The target was a DUF6894 domain-containing protein from Pseudomonadota, possibly just one domain of it: MPMLYFFNIIEGSVEIPDPEGTDLPSWEAAQEEAAAVVRELSREFPGRFGSRSVLEVVTGCGRRVMALPIRGHWYSLT

The starting binder was an antibody Fv: VH: EVQLQESGPSLVKPSQTLSLTCSVTGDSDVLVMRNWIRKFPGNKLEYMGYIQYLGRTYYNPSLKSRISITRDTSKNQYYLQLNSVTTEDTATYYCARTGDANVLVYWGQGTTLTVSS VL: DVLMTQTPLSLPVSLGDQASISCRSSQSVFYGERPNRREWYLQKPGQSPKLLIYKISNRFSGVPDRFSGSGSGTDFTLKISRVEAEDLGVYYCFQHSHTPFTFGAGTKLELK

Heavy- and light-chain residues carry the prefixes H: and L: and are numbered sequentially along each chain; unprefixed residues belong to the target. The site ran from a strand bearing E15 and I16 into the P17–E20 loop, and took in a neighbouring hydrophobic patch around the helical L41 and the loop residues F45 and F49. All structures and effects described here came from computer modelling of the interface, not from measurement. Each mutant was built on, and compared with, the best design so far, called the reference.

The first mutant combined H:L31F and H:T57H. In CDR-H1, H:L31 had packed against I16, F45, R48 and F49, while H:T57 in CDR-H2 only grazed E20. Computed binding went down, and the model could not place the antibody reliably. A phenyl ring may have crowded the space that leucine filled, but the two substitutions could not be judged separately.

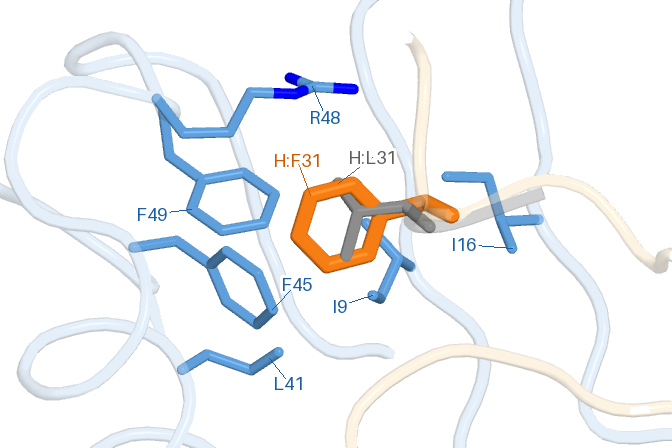
H:L31F is shown with I16, F45, R48 and F49, with the old side chain gray, the new one orange and target residues blue. Here and below, any dashes link polar atoms that lie close in one sampled model; only those that persist from model to model count as bonds in the text.

H:R56S shortened a CDR-H2 arginine that formed a salt bridge with D18. This brought computed binding down and left the pose uncertain. Serine has neither the charge nor the reach of arginine, so the starting complex may have relied on that pairing.

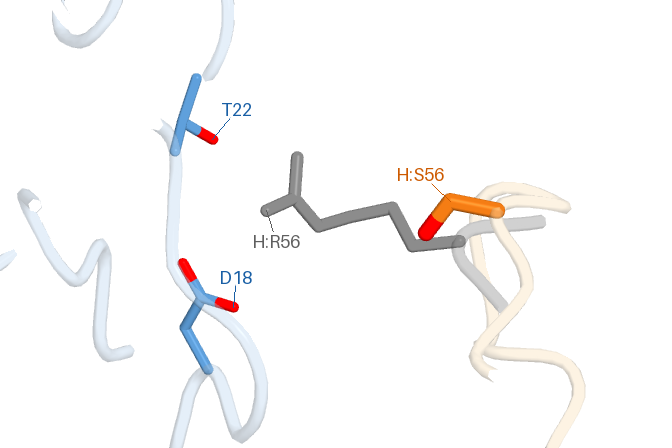
H:R56S is shown with D18 and T22.

H:Y50R replaced a CDR-H2 tyrosine that lay against P19. Computed binding fell, and no dependable complex emerged. Aromatic rings stack well on proline, and a flexible, charged side chain was probably a poor substitute.

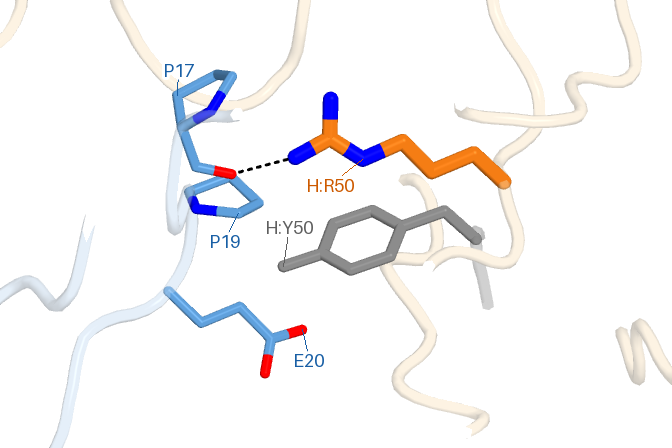
H:Y50R is shown with P17, P19 and E20.

L:T99A trimmed a CDR-L3 threonine that also touched P19. Again computed binding went down without a trustworthy pose. Alanine may have been too small to support the target loop from this side.

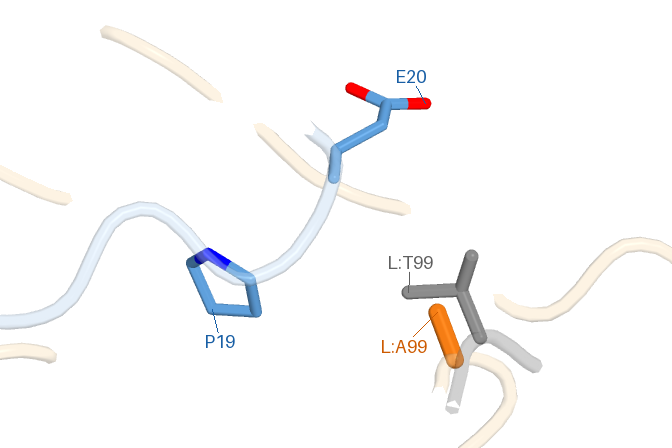
L:T99A is shown with P19 and E20.

In CDR-L1, L:R37W exchanged an arginine that paired with E15 and packed against P17. Computed binding held about level, and the reference stayed. Tryptophan kept the P17 contact but gave up the salt bridge. Elsewhere, L:R34 lost its pairing with E56 and its packing on E15, while H:R56 gained a salt bridge to the target's E33. Packing on the proline seemed to matter more here than charge.

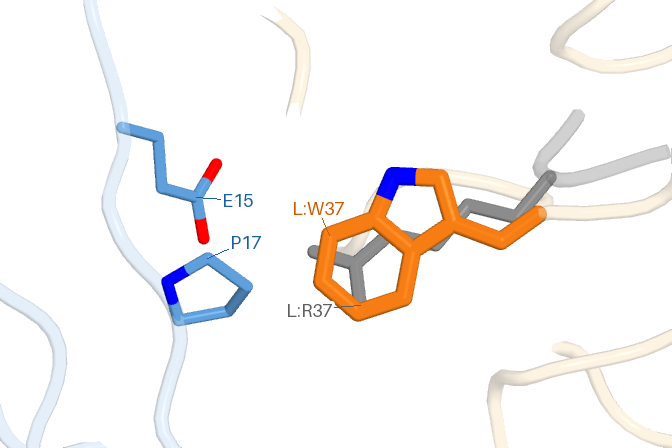
L:R37W is shown with E15 and P17.

H:Y53A removed a CDR-H2 ring that rested on I9, I16 and L41. Computed binding dropped, and the antibody had no well-defined placement. A methyl group could hardly span those hydrophobic side chains and probably left a gap.

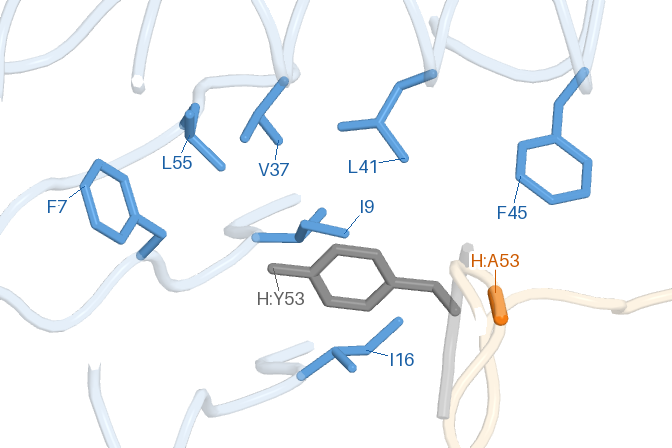
H:Y53A is shown with I9, I16, L41 and F45.

L:Y31E altered a CDR-L1 tyrosine that had no lasting contact with the target. There was little change in computed binding, and the tyrosine was retained. Glutamate found no steady partner either. L:R34 lost its salt bridges to E15 and E56, suggesting that they contributed little.

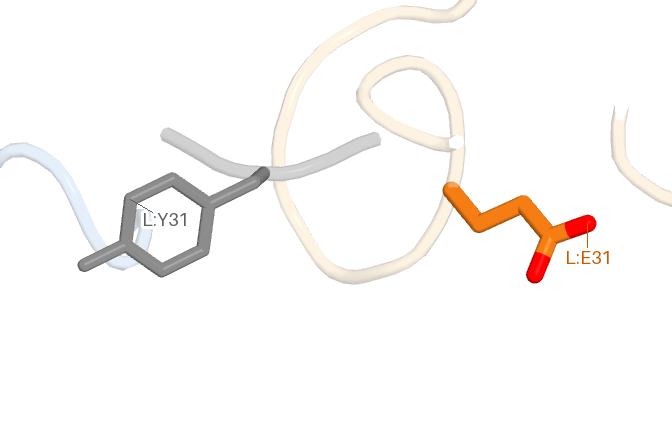
L:Y31E is shown with the old binder laid onto the new pose and no target residue near enough to draw.

L:G32E added a side chain to the adjacent glycine, which only brushed G62. Computed binding went up sharply, and this mutant became the reference. L:E32 packed against C61 and made a backbone-to-backbone hydrogen bond with G60. Its neighbours engaged too: L:Y31 settled on L4 and G60, and L:E33 hydrogen-bonded to N8. The gain came despite losing the salt bridges from H:D29 to R48 and H:R56 to D18. Since the glutamate formed no salt bridge itself, replacing the flexible glycine may have helped by settling CDR-L1 against the target.

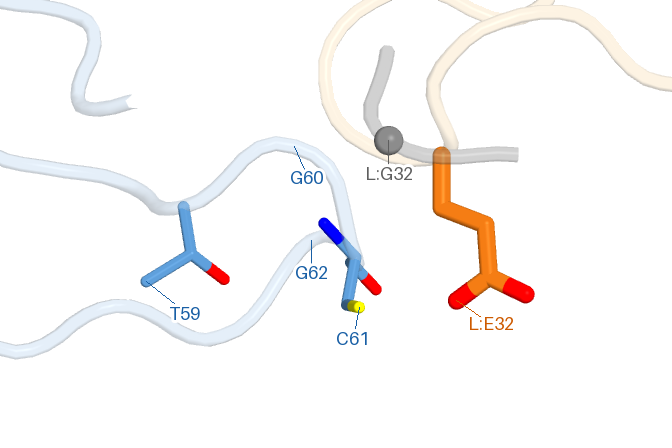
L:G32E is shown with T59, G60, C61 and G62.

H:L54F enlarged a CDR-H2 leucine that now lay against E40, L41, E44 and F45. Computed binding declined. The pose shifted, placing the new ring against D18 and V37. H:R71 and H:T73 gained polar contacts with the helix, but H:Y50 lost P19, H:Y53 lost F45 and H:Y58 lost E20. The ring apparently did not fit where leucine had, and displaced useful packing.

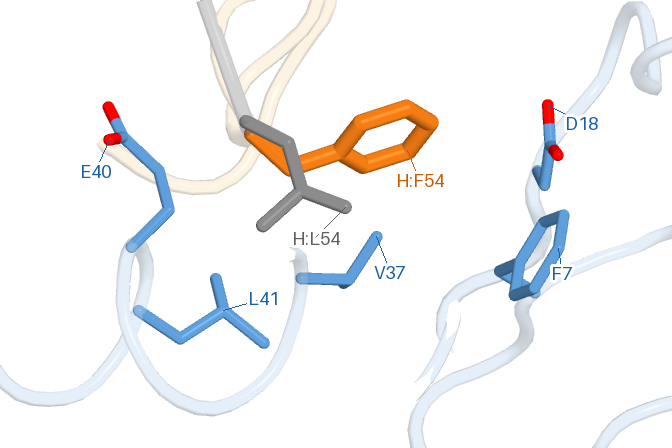
H:L54F is shown with D18, V37, E40 and L41, with the old binder laid onto the new pose.

The next mutant paired H:Y58S with L:E33S. H:Y58 in CDR-H2 had packed against E20, while L:E33 touched F6 and V58, hydrogen-bonded to N8 and sat near the like charge of E15. Computed binding rose, and both serines were carried forward. H:S58 hydrogen-bonded to E20, which L:T99 now also touched, and L:S33 lay lightly against F6, V58 and nearby residues. The new hydrogen bond, relief of charge repulsion, or both could have been responsible.

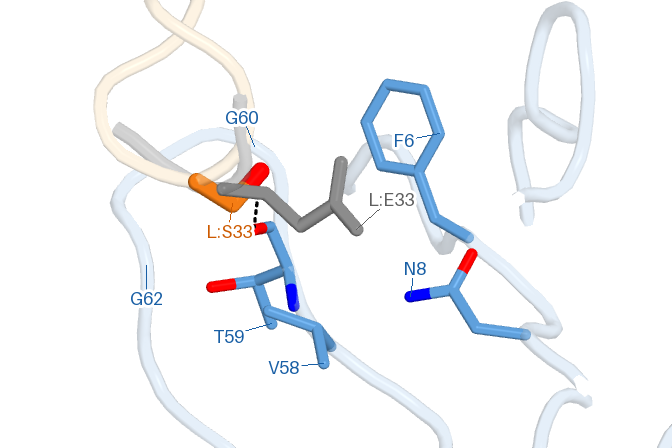
L:E33S is shown with F6, N8, V58 and G60.

H:V32F changed a CDR-H1 valine that made no consistent target contact. Up went computed binding, giving a new reference. The phenylalanine packed on V14 and I16, and in CDR-H3 both H:D100 and H:A101 gained hydrogen bonds to the E15 backbone. H:D29 recovered its salt bridge with R48, although L:F101 left P19. The larger side chain probably reached hydrophobic surface that valine could not, steadying the strand against CDR-H3.

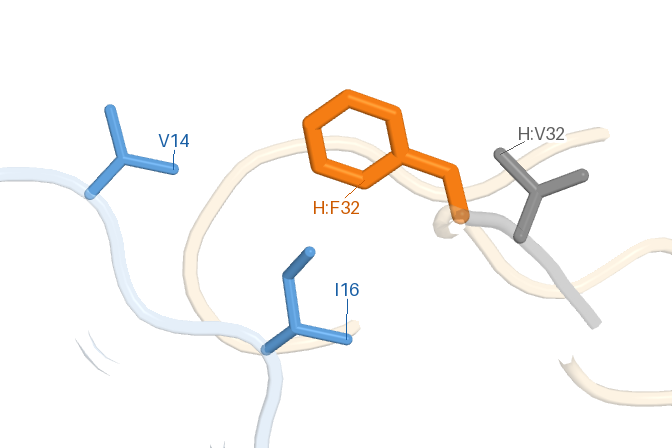
H:V32F is shown with V14 and I16.

H:N102M replaced a CDR-H3 asparagine that both packed on P17 and hydrogen-bonded to its backbone. The result was lower computed binding. Methionine touched P17 and P19 but made no hydrogen bond, while L:R34 lost its packing on P19 and L:S33 on V58. Extra nonpolar contact apparently could not make up for the amide.

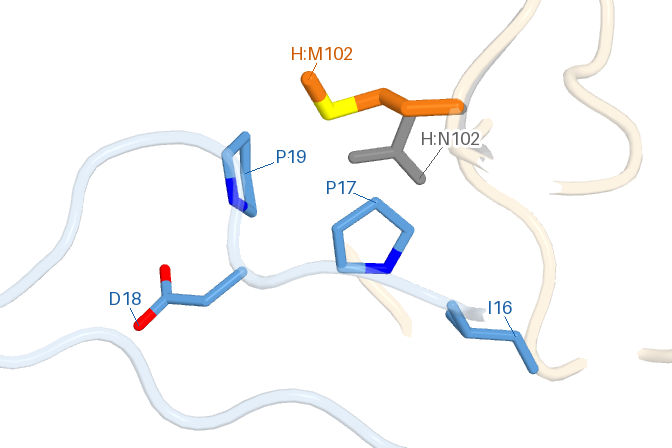
H:N102M is shown with P17, D18 and P19.

H:D100S substituted the aspartate that hydrogen-bonded to the E15 backbone. Computed binding barely moved, so the reference stood. Serine kept that bond and touched V14; L:K55 gained a salt bridge with E15, and L:R34 lost its packing on P19. The position seemed not to require a negative charge.

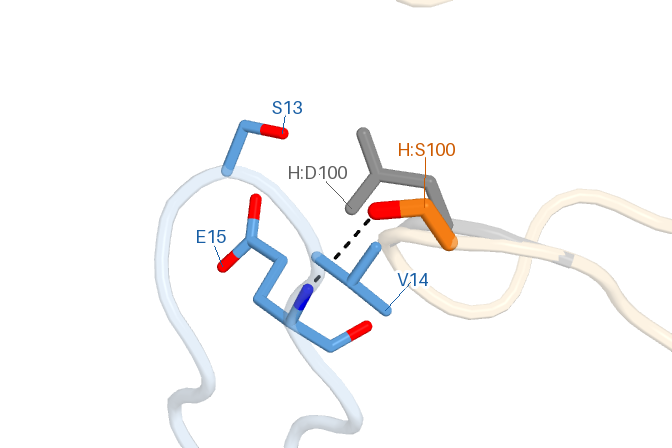
H:D100S is shown with S13, V14 and E15.

H:D100K put a long, positive side chain in place of the same hydrogen-bonding aspartate. Computed binding went down. Lysine touched V14 but lost the bond to E15, and H:L31 lost contact with R48. Because serine had been tolerated, the likely cost was the missing hydrogen bond or the added length.

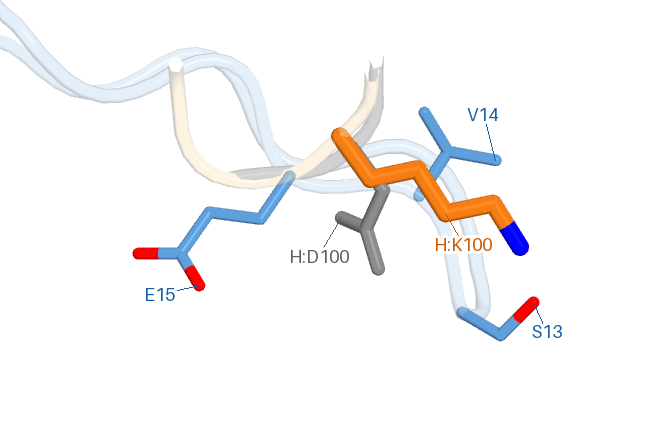
H:D100K is shown with S13, V14 and E15.

H:D100S was then combined with L:H98Q. The aspartate had bonded to the E15 backbone, whereas the CDR-L3 histidine had no regular target contact. Computed binding stayed much the same, and neither substitution was kept. Serine again held the backbone and touched V14, and L:K55 again paired with E15. Glutamine remained unengaged, consistent with a position that added little.

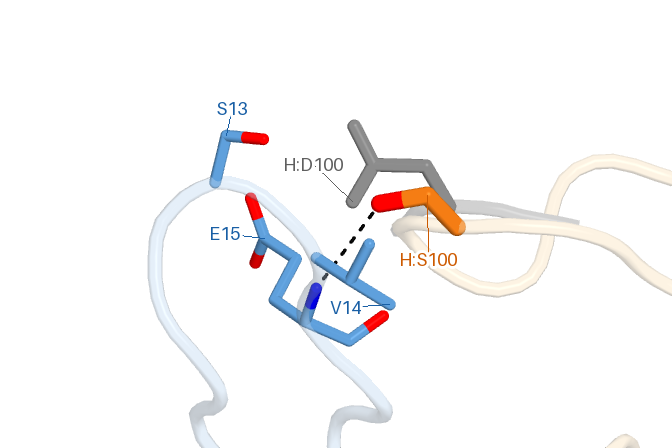
H:D100S in the double mutant is shown with S13, V14 and E15.

The best design carried H:V32F, H:Y58S, L:G32E and L:E33S, and had a confidently modelled interface with computed binding far above the start: VH: EVQLQESGPSLVKPSQTLSLTCSVTGDSDVLFMRNWIRKFPGNKLEYMGYIQYLGRTSYNPSLKSRISITRDTSKNQYYLQLNSVTTEDTATYYCARTGDANVLVYWGQGTTLTVSS VL: DVLMTQTPLSLPVSLGDQASISCRSSQSVFYESRPNRREWYLQKPGQSPKLLIYKISNRFSGVPDRFSGSGSGTDFTLKISRVEAEDLGVYYCFQHSHTPFTFGAGTKLELK

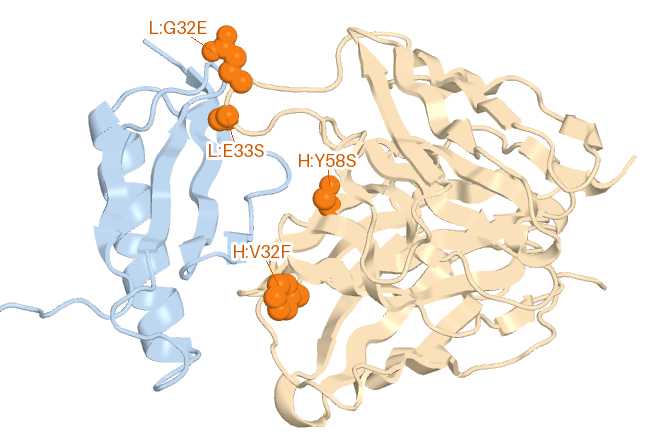
The whole final complex is shown with the target pale blue, the binder pale orange and the changed side chains as orange spheres.

For this target, the predictions favored fitted hydrophobic packing: aromatic rings at H:32 against V14 and I16 and at H:53 against I9, L41 and F45, with leucines at H:31 and H:54. Along the E15–E20 stretch they favored tyrosine at H:50, threonine at L:99, and short hydrogen-bonding side chains at H:100 and H:102 to meet the target backbone. In CDR-L1 they favored glutamate over glycine at L:32, beside C61, while serines at L:33 and H:58 were supported only as a pair. Several salt bridges appeared dispensable, although shortening H:R56 hurt the starting design. The predictions argued against trimming H:Y53 or L:T99, placing arginine at H:50, enlarging H:L54, or trading the backbone hydrogen bonds of CDR-H3 for longer side chains.